The binder covered a patch of bacterial ribonuclease Z built from several helices and their neighbouring loops. One end of this surface was largely hydrophobic, the middle was rich in glycine, and the other end mixed polar and charged side chains with nonpolar ones.

Target sequence: MSVRVVFLGTGSGKPMAHRGVASLGIFRQGKLYLFDCGEGTQVQLSRSSLRSGALESIFLTHFHGDHVNGLPGFAGSLTLNRREEALGLYGPVGLNQWLKTLRDLHILWPSFPINVHENTKPGVVYEEEDFHIEIAPLRHRIETWGYALVEKPRPGRFDVNAARALGVPSGPMFGKLQRGESVTLEDGRTIAPEDVLGPDRPGLKIAYVSDTSPCDGALQLAEGADLLIHEATYPAGDEKMAHQRGHSTAGDAARCAKKAGAKKLIMTHISQKYLRTDEFVRGARAIFPNSSVAHDLMEYDLTRSDQ

Starting binder, a 68-residue minibinder: MSEKEQLIEMFLNLIESIIAFIEILKEELKQSSNEKKKENLKKLIEFKEKYLKIVIEAVKKLKKEISQ

In silico complex, binder last:
Amino acid sequence: MSVRVVFLGTGSGKPMAHRGVASLGIFRQGKLYLFDCGEGTQVQLSRSSLRSGALESIFLTHFHGDHVNGLPGFAGSLTLNRREEALGLYGPVGLNQWLKTLRDLHILWPSFPINVHENTKPGVVYEEEDFHIEIAPLRHRIETWGYALVEKPRPGRFDVNAARALGVPSGPMFGKLQRGESVTLEDGRTIAPEDVLGPDRPGLKIAYVSDTSPCDGALQLAEGADLLIHEATYPAGDEKMAHQRGHSTAGDAARCAKKAGAKKLIMTHISQKYLRTDEFVRGARAIFPNSSVAHDLMEYDLTRSDQ
Amino acid sequence: MSEKEQLIEMFLNLIESIIAFIEILKEELKQSSNEKKKENLKKLIEFKEKYLKIVIEAVKKLKKEISQ
């Protein structure tokens, strides 16, 4: 089953007709994970292949308005649609107080529980049986976290010829070995799964490096990623100005992808000043050829290596 | 800047974002010829305008608390 990334808002600052503001969705095995929630996210979601009913959790990078301003209205919309399921909400320290203030001012009245998790240290913040989401600090003007969704390795392929050569009879014992259970043959020998399975098969890694100038946290998140999603607010060549503002250029994003050994770079968080992105793509591809710029409602499907 | 003043600045930024989005929706409504799409846009604009009013009232409340 593929993992789908949907770019819901790809611009910076305020929403514009050609680019909404920061949000992307990762859809995996029937569940939706949102990263940032800028104004208009609920509308972009309704225009996408994603459904709000699948929403499991929202992960906020930082408290700048273009990453969080859509949340109160989105929660209101979910309440009007009579959501009852709990919503996970992750973000910087201060998230609890922000929600309390919104409630006290009658801006937010959700029909459903919000389970708040304030990010305090690098590492895993969300864990399921077969994947986790981890965080690292980014270099921005306020406390900012990047995120990576990291799948656990899958068991290696079953080698029928090896199993037969060891005397394993066809049938239930093959299934036990495939599930990682040892079997005992009629002659008393024990066959371990390692004897008949190939090497573990890697899972997918998707890194989301939001607002930042170049930093070690970005490289850590991007390391070995199948997909690096990185801000590129400004085109290559504007590094001094970008870094002073706590941002990256297309060149910075491409250097991060190259250094980290990522397989693909998709740039987002484009300054609304730029209607055309040819310069961004050229600048990035000069450093890291497998680079592109996202557009609103762009979908990208990741498939796992069979090997 | 005090915590209340920082909060007011955050909500003024929110107000600006909502207004910008409403203007995008209104321009889309003006250009649409599909009646079902137009009806949905009108409902969405109405929802956002009600939300905007709530946030504006919250800012007014916070400003009064500071001035007193």
């Amino acid at each position: 089953m593929s993992v789908r990334v949907v770019f819901l808002g790809t611009g910076s600052g305020k929403p514009m007709a050609h680019r909404g503001v920061a949000s992307l969705g990762i859809f995996r095995q029937g569940k939706l994970y949102l990263f940032d929630c800028g104004e208009g996210t609920q509308v972009q979601l309704s225009r996408s292949s994603l459904r709000s009913g699948a929403l499991e959790s929202i992960f906020l990078t930082h408290f700048h308005g273009d990453h969080v301003n859509g949340l109160p209205g989105f929660a209101g919309s979910l309440t009007l649609n009579r959501r009852e399921e709990a919503l996970g909400l992750y973000g910087p320290v201060g998230l609890n107080q922000w929600l309390k203030t919104l409630r006290d001012l009658h801006i937010l009245w959700p029909s459903f529980p919000i389970n708040v998790h304030e990010n305090t240290k690098p590492g895993v913040v969300y864990e399921e049986e077969d994947f986790h989401i981890e965080i690292a600090p980014l270099r921005h003007r306020i406390e900012t976290w990047g995120y990576a969704l990291v799948e656990k390795p899958r068991p290696g392929r079953f080698d029928v010829n090896a199993a037969r050569a060891l005397g394993v009879p066809s049938g239930p014992m093959f299934g036990k070995l495939q599930r990682g259970e040892s079997v005992t043959l009629e002659d008393g020998r024990t066959i371990a799964p390692e004897d008949v399975l190939g090497p573990d098969r890697p899972g997918l890694k998707i890194a989301y490096v939001s607002d930042t100038s170049p930093c070690d946290g970005a490289l850590q998140l991007a390391e070995g990623a199948d997909l690096l999603i990185h801000e590129a607010t400004y085109p290559a060549g504007d590094e001094k100005m970008a870094h002073q503002r706590g941002h990256s250029t297309a060149g910075d994003a491409a250097r991060c992808a190259k250094k980290a050994g990522a397989k693909k770079l998709i740039m987002t968080h484009i300054s609304q000043k730029y209607l055309r992105t040819d310069e961004f793509v050229r600048g990035a591809r000069a450093i890291f050829p497998n680079s592109s710029v996202a557009h609103d409602l762009m979908e990208y499907d990741l498939t796992r290596s069979d090997q | 800047m005090s915590e209340k003043e920082q909060l007011i600045e955050m909500f003024l930024n929110l107000i600006e974002s909502i207004i910008a989005f409403i203007e995008i929706l209104k321009e889309e409504l003006k250009q649409s010829s599909n009646e079902k799409k137009k009806e949905n846009l009108k409902k969405l604009i109405e929802f956002k305008e009600k939300y905007l009013k709530i946030v504006i009232e919250a800012v007014k409340k916070l400003k009064k608390e500071i001035s007193q």

All structures and outcomes below were computed, and none was tested in the laboratory. The binder met the target with two helices. Each round made replacements in the baseline, the best design up to that point.

## Round 1

F21→P/I24→V altered the binder's first helix. F21 had rested on target P15, E39, G40 and V43, and I24 on the target's P15–A17 loop. The result was a large predicted loss, and the variant could not be placed reliably on the target. Proline lacks a backbone NH and probably disrupted the helix, though the shorter valine may have contributed.

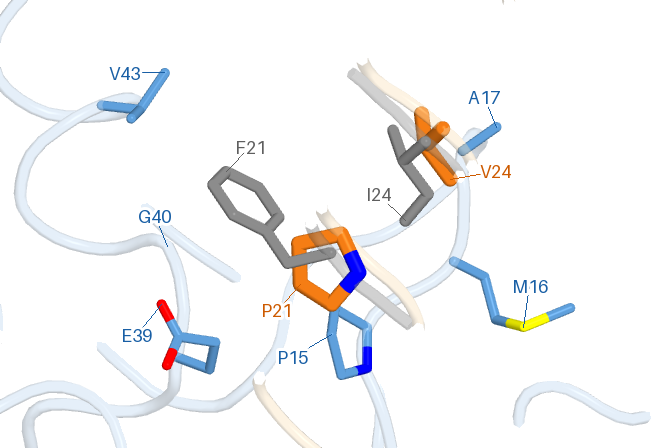
F21→P/I24→V laid onto the baseline pose near target P15–A17, E39, G40 and V43, with old side chains gray, new ones orange and target residues blue. The close-ups each come from a single predicted structure, whose polar contacts are dashed; the description keeps to bonds found in a majority of the models.

## Round 2

In the second helix, F47→L/K48→S/I54→V replaced residues that touched target L80, formed a salt bridge with E39, and met I107 and W109, respectively. The variant ranked far lower and had no dependable pose. Shrinking three interface side chains at once may have left too little contact.

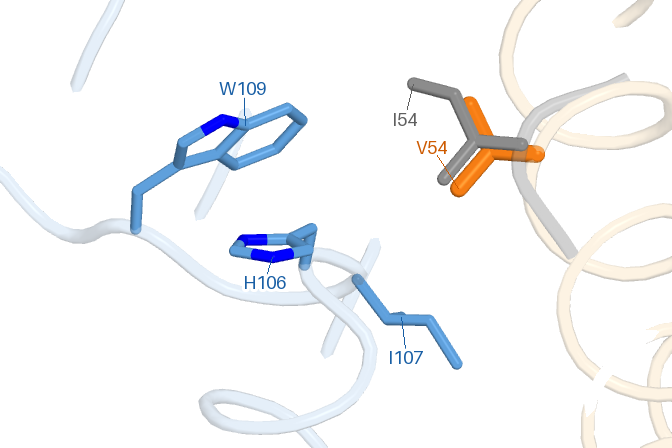
I54→V laid onto the baseline pose beside target H106, I107 and W109.

## Round 3

L7→T/L44→Y exchanged two binder leucines, which lay against target T101 and V43, respectively. Predicted binding was much stronger, and the pair entered the baseline. T7 only grazed T101, while Y44 kept V43, reached Q42 and hydrogen-bonded to S46. A ring tipped with a hydroxyl plausibly suited this partly polar spot, although neither replacement was tried alone.

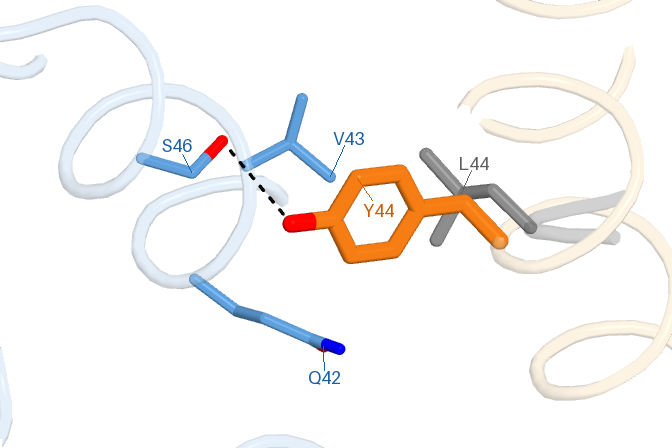
L44→Y with target Q42, V43 and S46.

## Round 4

Before L14→M/F21→L, binder L14 touched target N69, and F21 spanned P15, E39, G40 and V43. The modelled interface improved, and both replacements were carried forward. M14 extended to target P72 as well as N69, whereas L21 retained only E39 and G40. Methionine's flexible reach may have outweighed the lost contacts, or leucine may simply have fitted more easily.

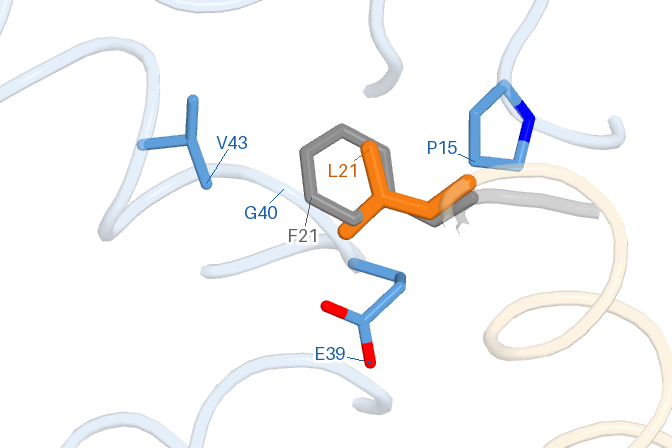
F21→L with target P15, E39, G40 and V43.

## Round 5

T7→Q/I54→Y/A58→W involved binder residues near target T101 (T7, marginally), I107 and W109 (I54), and L105 and I107 (A58). This design was far inferior by the score. Q7 remained peripheral, and both new rings hydrogen-bonded to the backbone of target L105. However, binder F11, F47 and Y51 each lost an interaction, suggesting that the added bulk shifted the helices.

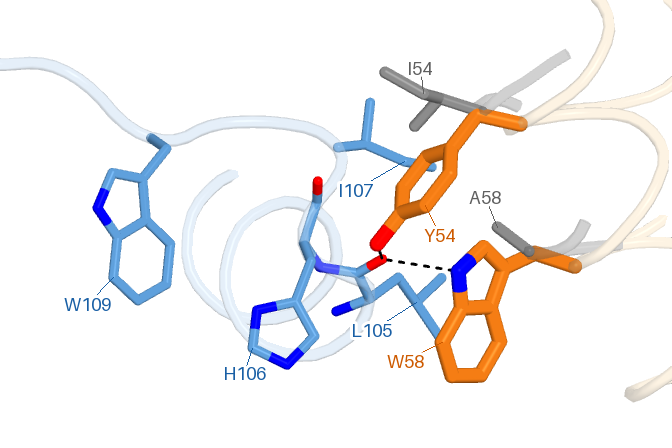
I54→Y/A58→W beside target L105, H106, I107 and W109.

## Round 6

L21→F/I24→N restored the binder's original phenylalanine where L21 touched target E39 and G40, and replaced the isoleucine covering P15–A17. The variant ranked much lower. F21 recovered its earlier contacts, while N24 hydrogen-bonded to the target's P15 backbone and touched M16 but not A17. That bond may have been poor compensation for lost nonpolar cover, though undoing part of round 4 could also have mattered.

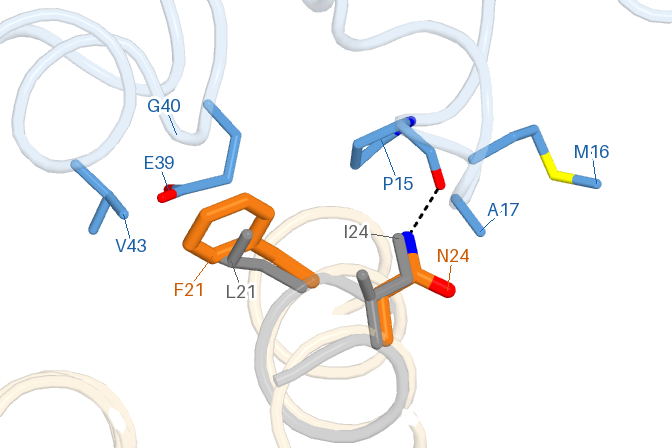
L21→F/I24→N with target P15–A17, E39, G40 and V43.

## Round 7

I24→Y/Y44→V changed the binder's contact with the target's P15–A17 loop and the tyrosine that met Q42, V43 and S46. The modelled interface deteriorated sharply. Y24 hydrogen-bonded to target R47 but kept only A17 of the loop, and V44 scarcely reached V43. Poorer loop coverage was a likely cause, perhaps compounded by valine's low helix propensity.

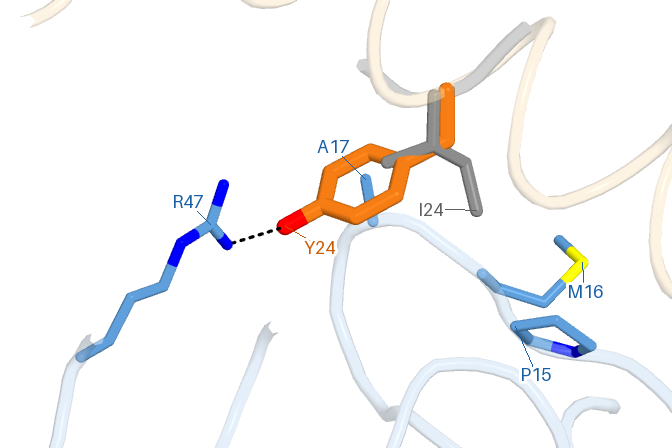
I24→Y with target P15–A17 and R47.

## Round 8

L41→F/L62→M replaced binder L41, which brushed target R47, and L62, which leaned on L105. A predicted loss followed. F41 and M62 kept the same partners, and binder F47 lost touch with target S77. These small differences did not clearly explain the result.

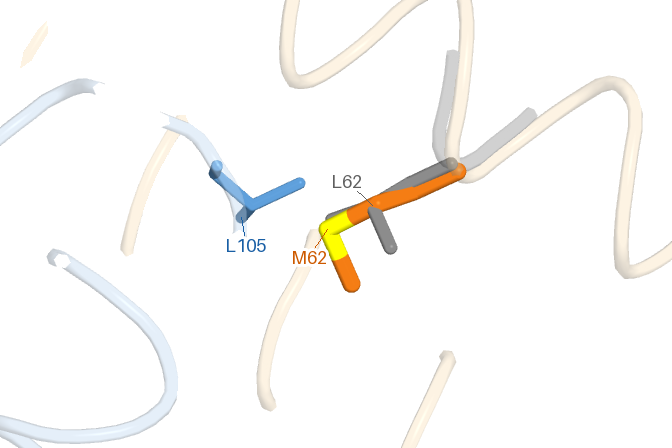
L62→M beside target L105.

## Round 9

K48→F/Y51→H/I54→T reworked the second helix. K48 had formed a salt bridge with target E39 and a hydrogen bond with Q42. Y51 had touched P72, G73 and I107, bonding to the backbone of the last two, and I54 had met I107 and W109.

The variant was superior by the score and became the baseline. F48 lay against target Q42 and V43, H51 kept P72 and G73, and T54 kept I107, while binder I18 gained contact with E39. Nonpolar packing may have been worth more here than the surrendered polar bonds, but the three replacements could not be credited separately.

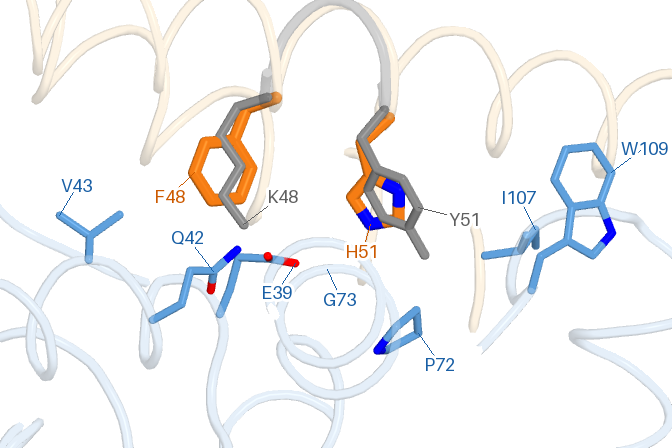
K48→F/Y51→H with target E39, Q42, V43, P72, G73, I107 and W109.

## Round 10

E35→S/Y44→D replaced a binder glutamate with no steady target partner and the tyrosine that touched target V43 and bonded to S46. The ranking was essentially unchanged, so the baseline stayed. S35 also lacked a partner, and D44 made only faint contact with V43. The tyrosine's interactions therefore seemed dispensable in this background.

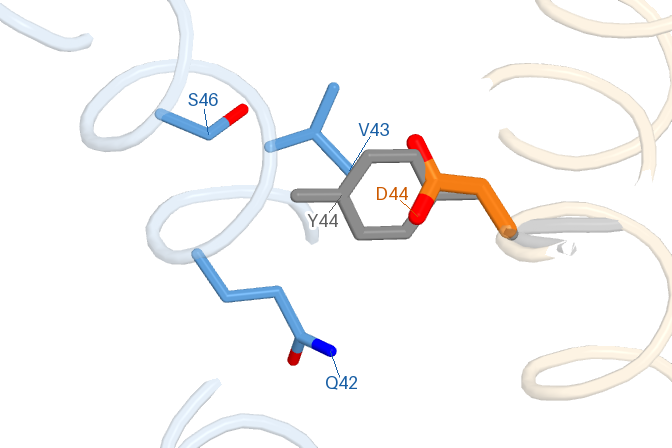
Y44→D near target Q42, V43 and S46.

## Round 11

F48→W/A58→Y enlarged two binder residues, the first on target Q42 and V43, the second on L105 and I107. Predicted binding was far weaker, and no trustworthy pose emerged. Crowding was a plausible cause, since a ring at binder position 58 had also accompanied the loss in round 5.

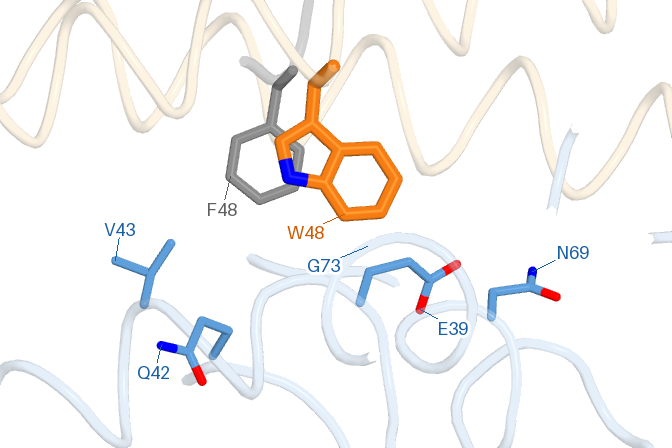
F48→W with target E39, Q42, V43, N69 and G73.

## Round 12

In N13→H/L25→Y, the outgoing binder asparagine had hydrogen-bonded to target N69, and the leucine had skimmed V43 and R47. The variant ranked about level and was not kept. H13 preserved the N69 bond, added one to the target's G13 backbone and touched G65 and D66, while Y25 settled on V43. Binder M10 also gained contacts, but losses at L21, F47 and F48 may have cancelled any benefit.

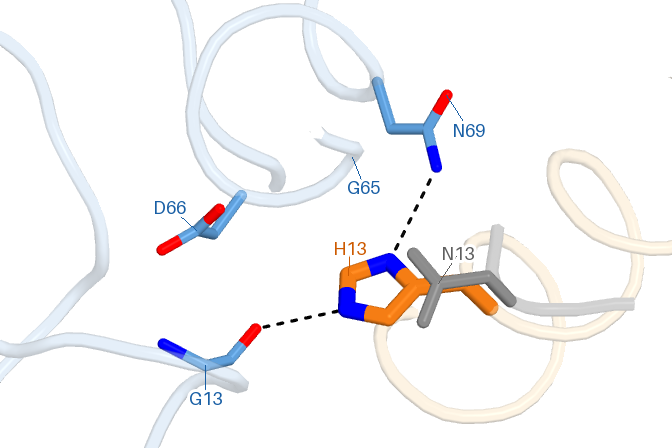
N13→H with target G13, G65, D66 and N69.

## Round 13

A20→W/F48→Q changed binder A20, at the fringe of target K14 and P15, and F48, on Q42 and V43. This brought a large predicted loss. W20 reached target M16, but Q48 hardly met Q42. The binder also lost its N13 bond to N69, its I18 contact with E39 and its I24 contact with P15. The tryptophan may have displaced the first helix while glutamine gave up useful packing.

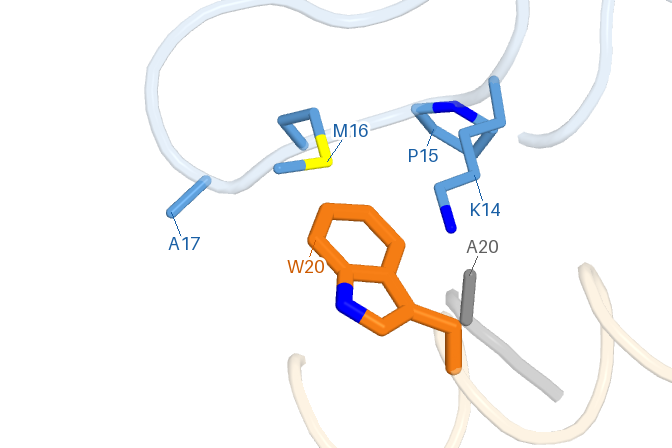
A20→W beside the target's K14–A17 loop.

## Round 14

M14→D/L21→R/Y44→I replaced binder residues touching target N69 and P72, E39 and G40, and V43 and S46, respectively. The design was much inferior by the score, with no credible placement on the target. Burying two new charges was probably costly, even with target E39 nearby as a possible partner for arginine.

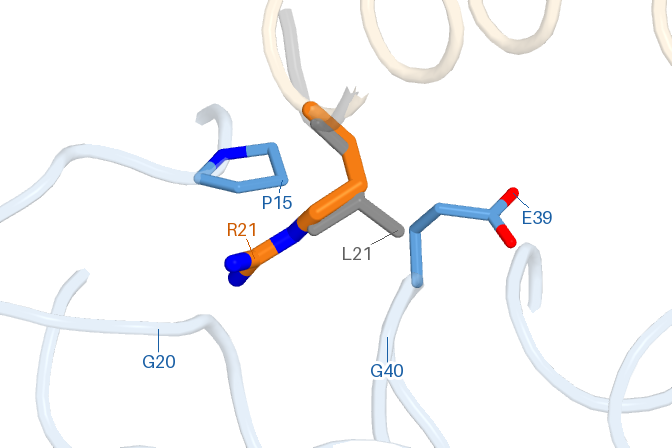
L21→R laid onto the baseline pose near target P15, G20, E39 and G40.

## Round 15

F11→Y/E28→D altered the binder ring on target L102, L105 and I107 and the glutamate paired with R47. Predicted binding held roughly steady, and the baseline was retained. Y11 and D28 preserved those interactions, although binder M10 lost target W98. Keeping the ring and the negative charge appeared sufficient.

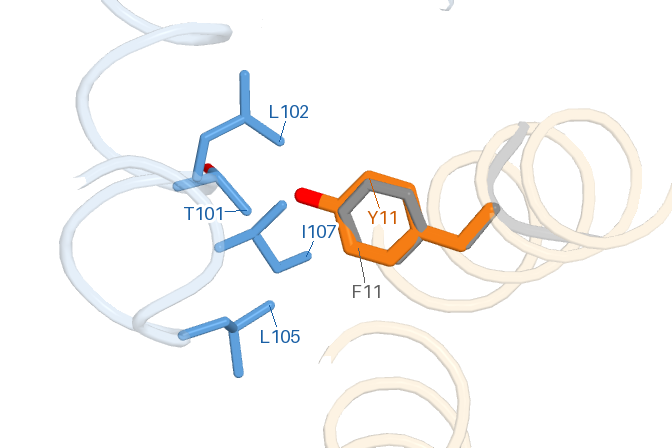
F11→Y with target T101, L102, L105 and I107.

## The final design and the target's preferences

The best design came from round 9 and carried L7→T/L14→M/F21→L/L44→Y/K48→F/Y51→H/I54→T. It ranked far above the start, with a confidently predicted interface.

Final binder: MSEKEQTIEMFLNMIESIIALIEILKEELKQSSNEKKKENLKKYIEFFEKHLKTVIEAVKKLKKEISQ

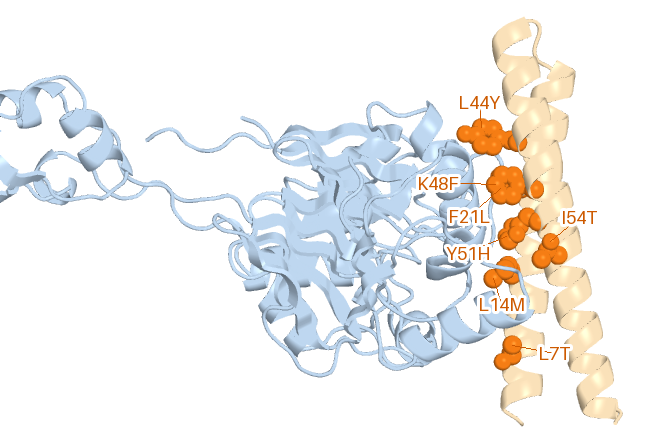
The final complex, with the target pale blue, the binder pale orange and side chains that differ from the start as orange spheres.

Because replacements always came in groups, the preferences at single positions remained inferences. At the target's hydrophobic end, around L102, L105 and I107, the predictions favored an aromatic ring at binder position 11 and compact or aliphatic neighbours: T54, V55, A58 and L62. In the middle, they favored binder M14 on target N69 and P72, L21 on E39 and G40, and F48 on Q42 and V43, with F47 and H51 covering the stretch around G73. Isoleucine at binder position 24 suited the target's P15–A17 loop, and every variant that replaced it fared much worse.

The best design also kept a hydrogen bond from binder position 13 to target N69, for which asparagine or histidine served, and an acid at position 28 opposite R47. Binder Y44 arrived with a large predicted gain but later appeared replaceable by aspartate.

The predictions argued against proline within the first helix, charges at binder positions 14 and 21, large rings at 20 and 58, and tryptophan or small polar side chains at 48. Overall they favored close, uncrowded nonpolar packing, and new hydrogen bonds did not by themselves make a design rank higher.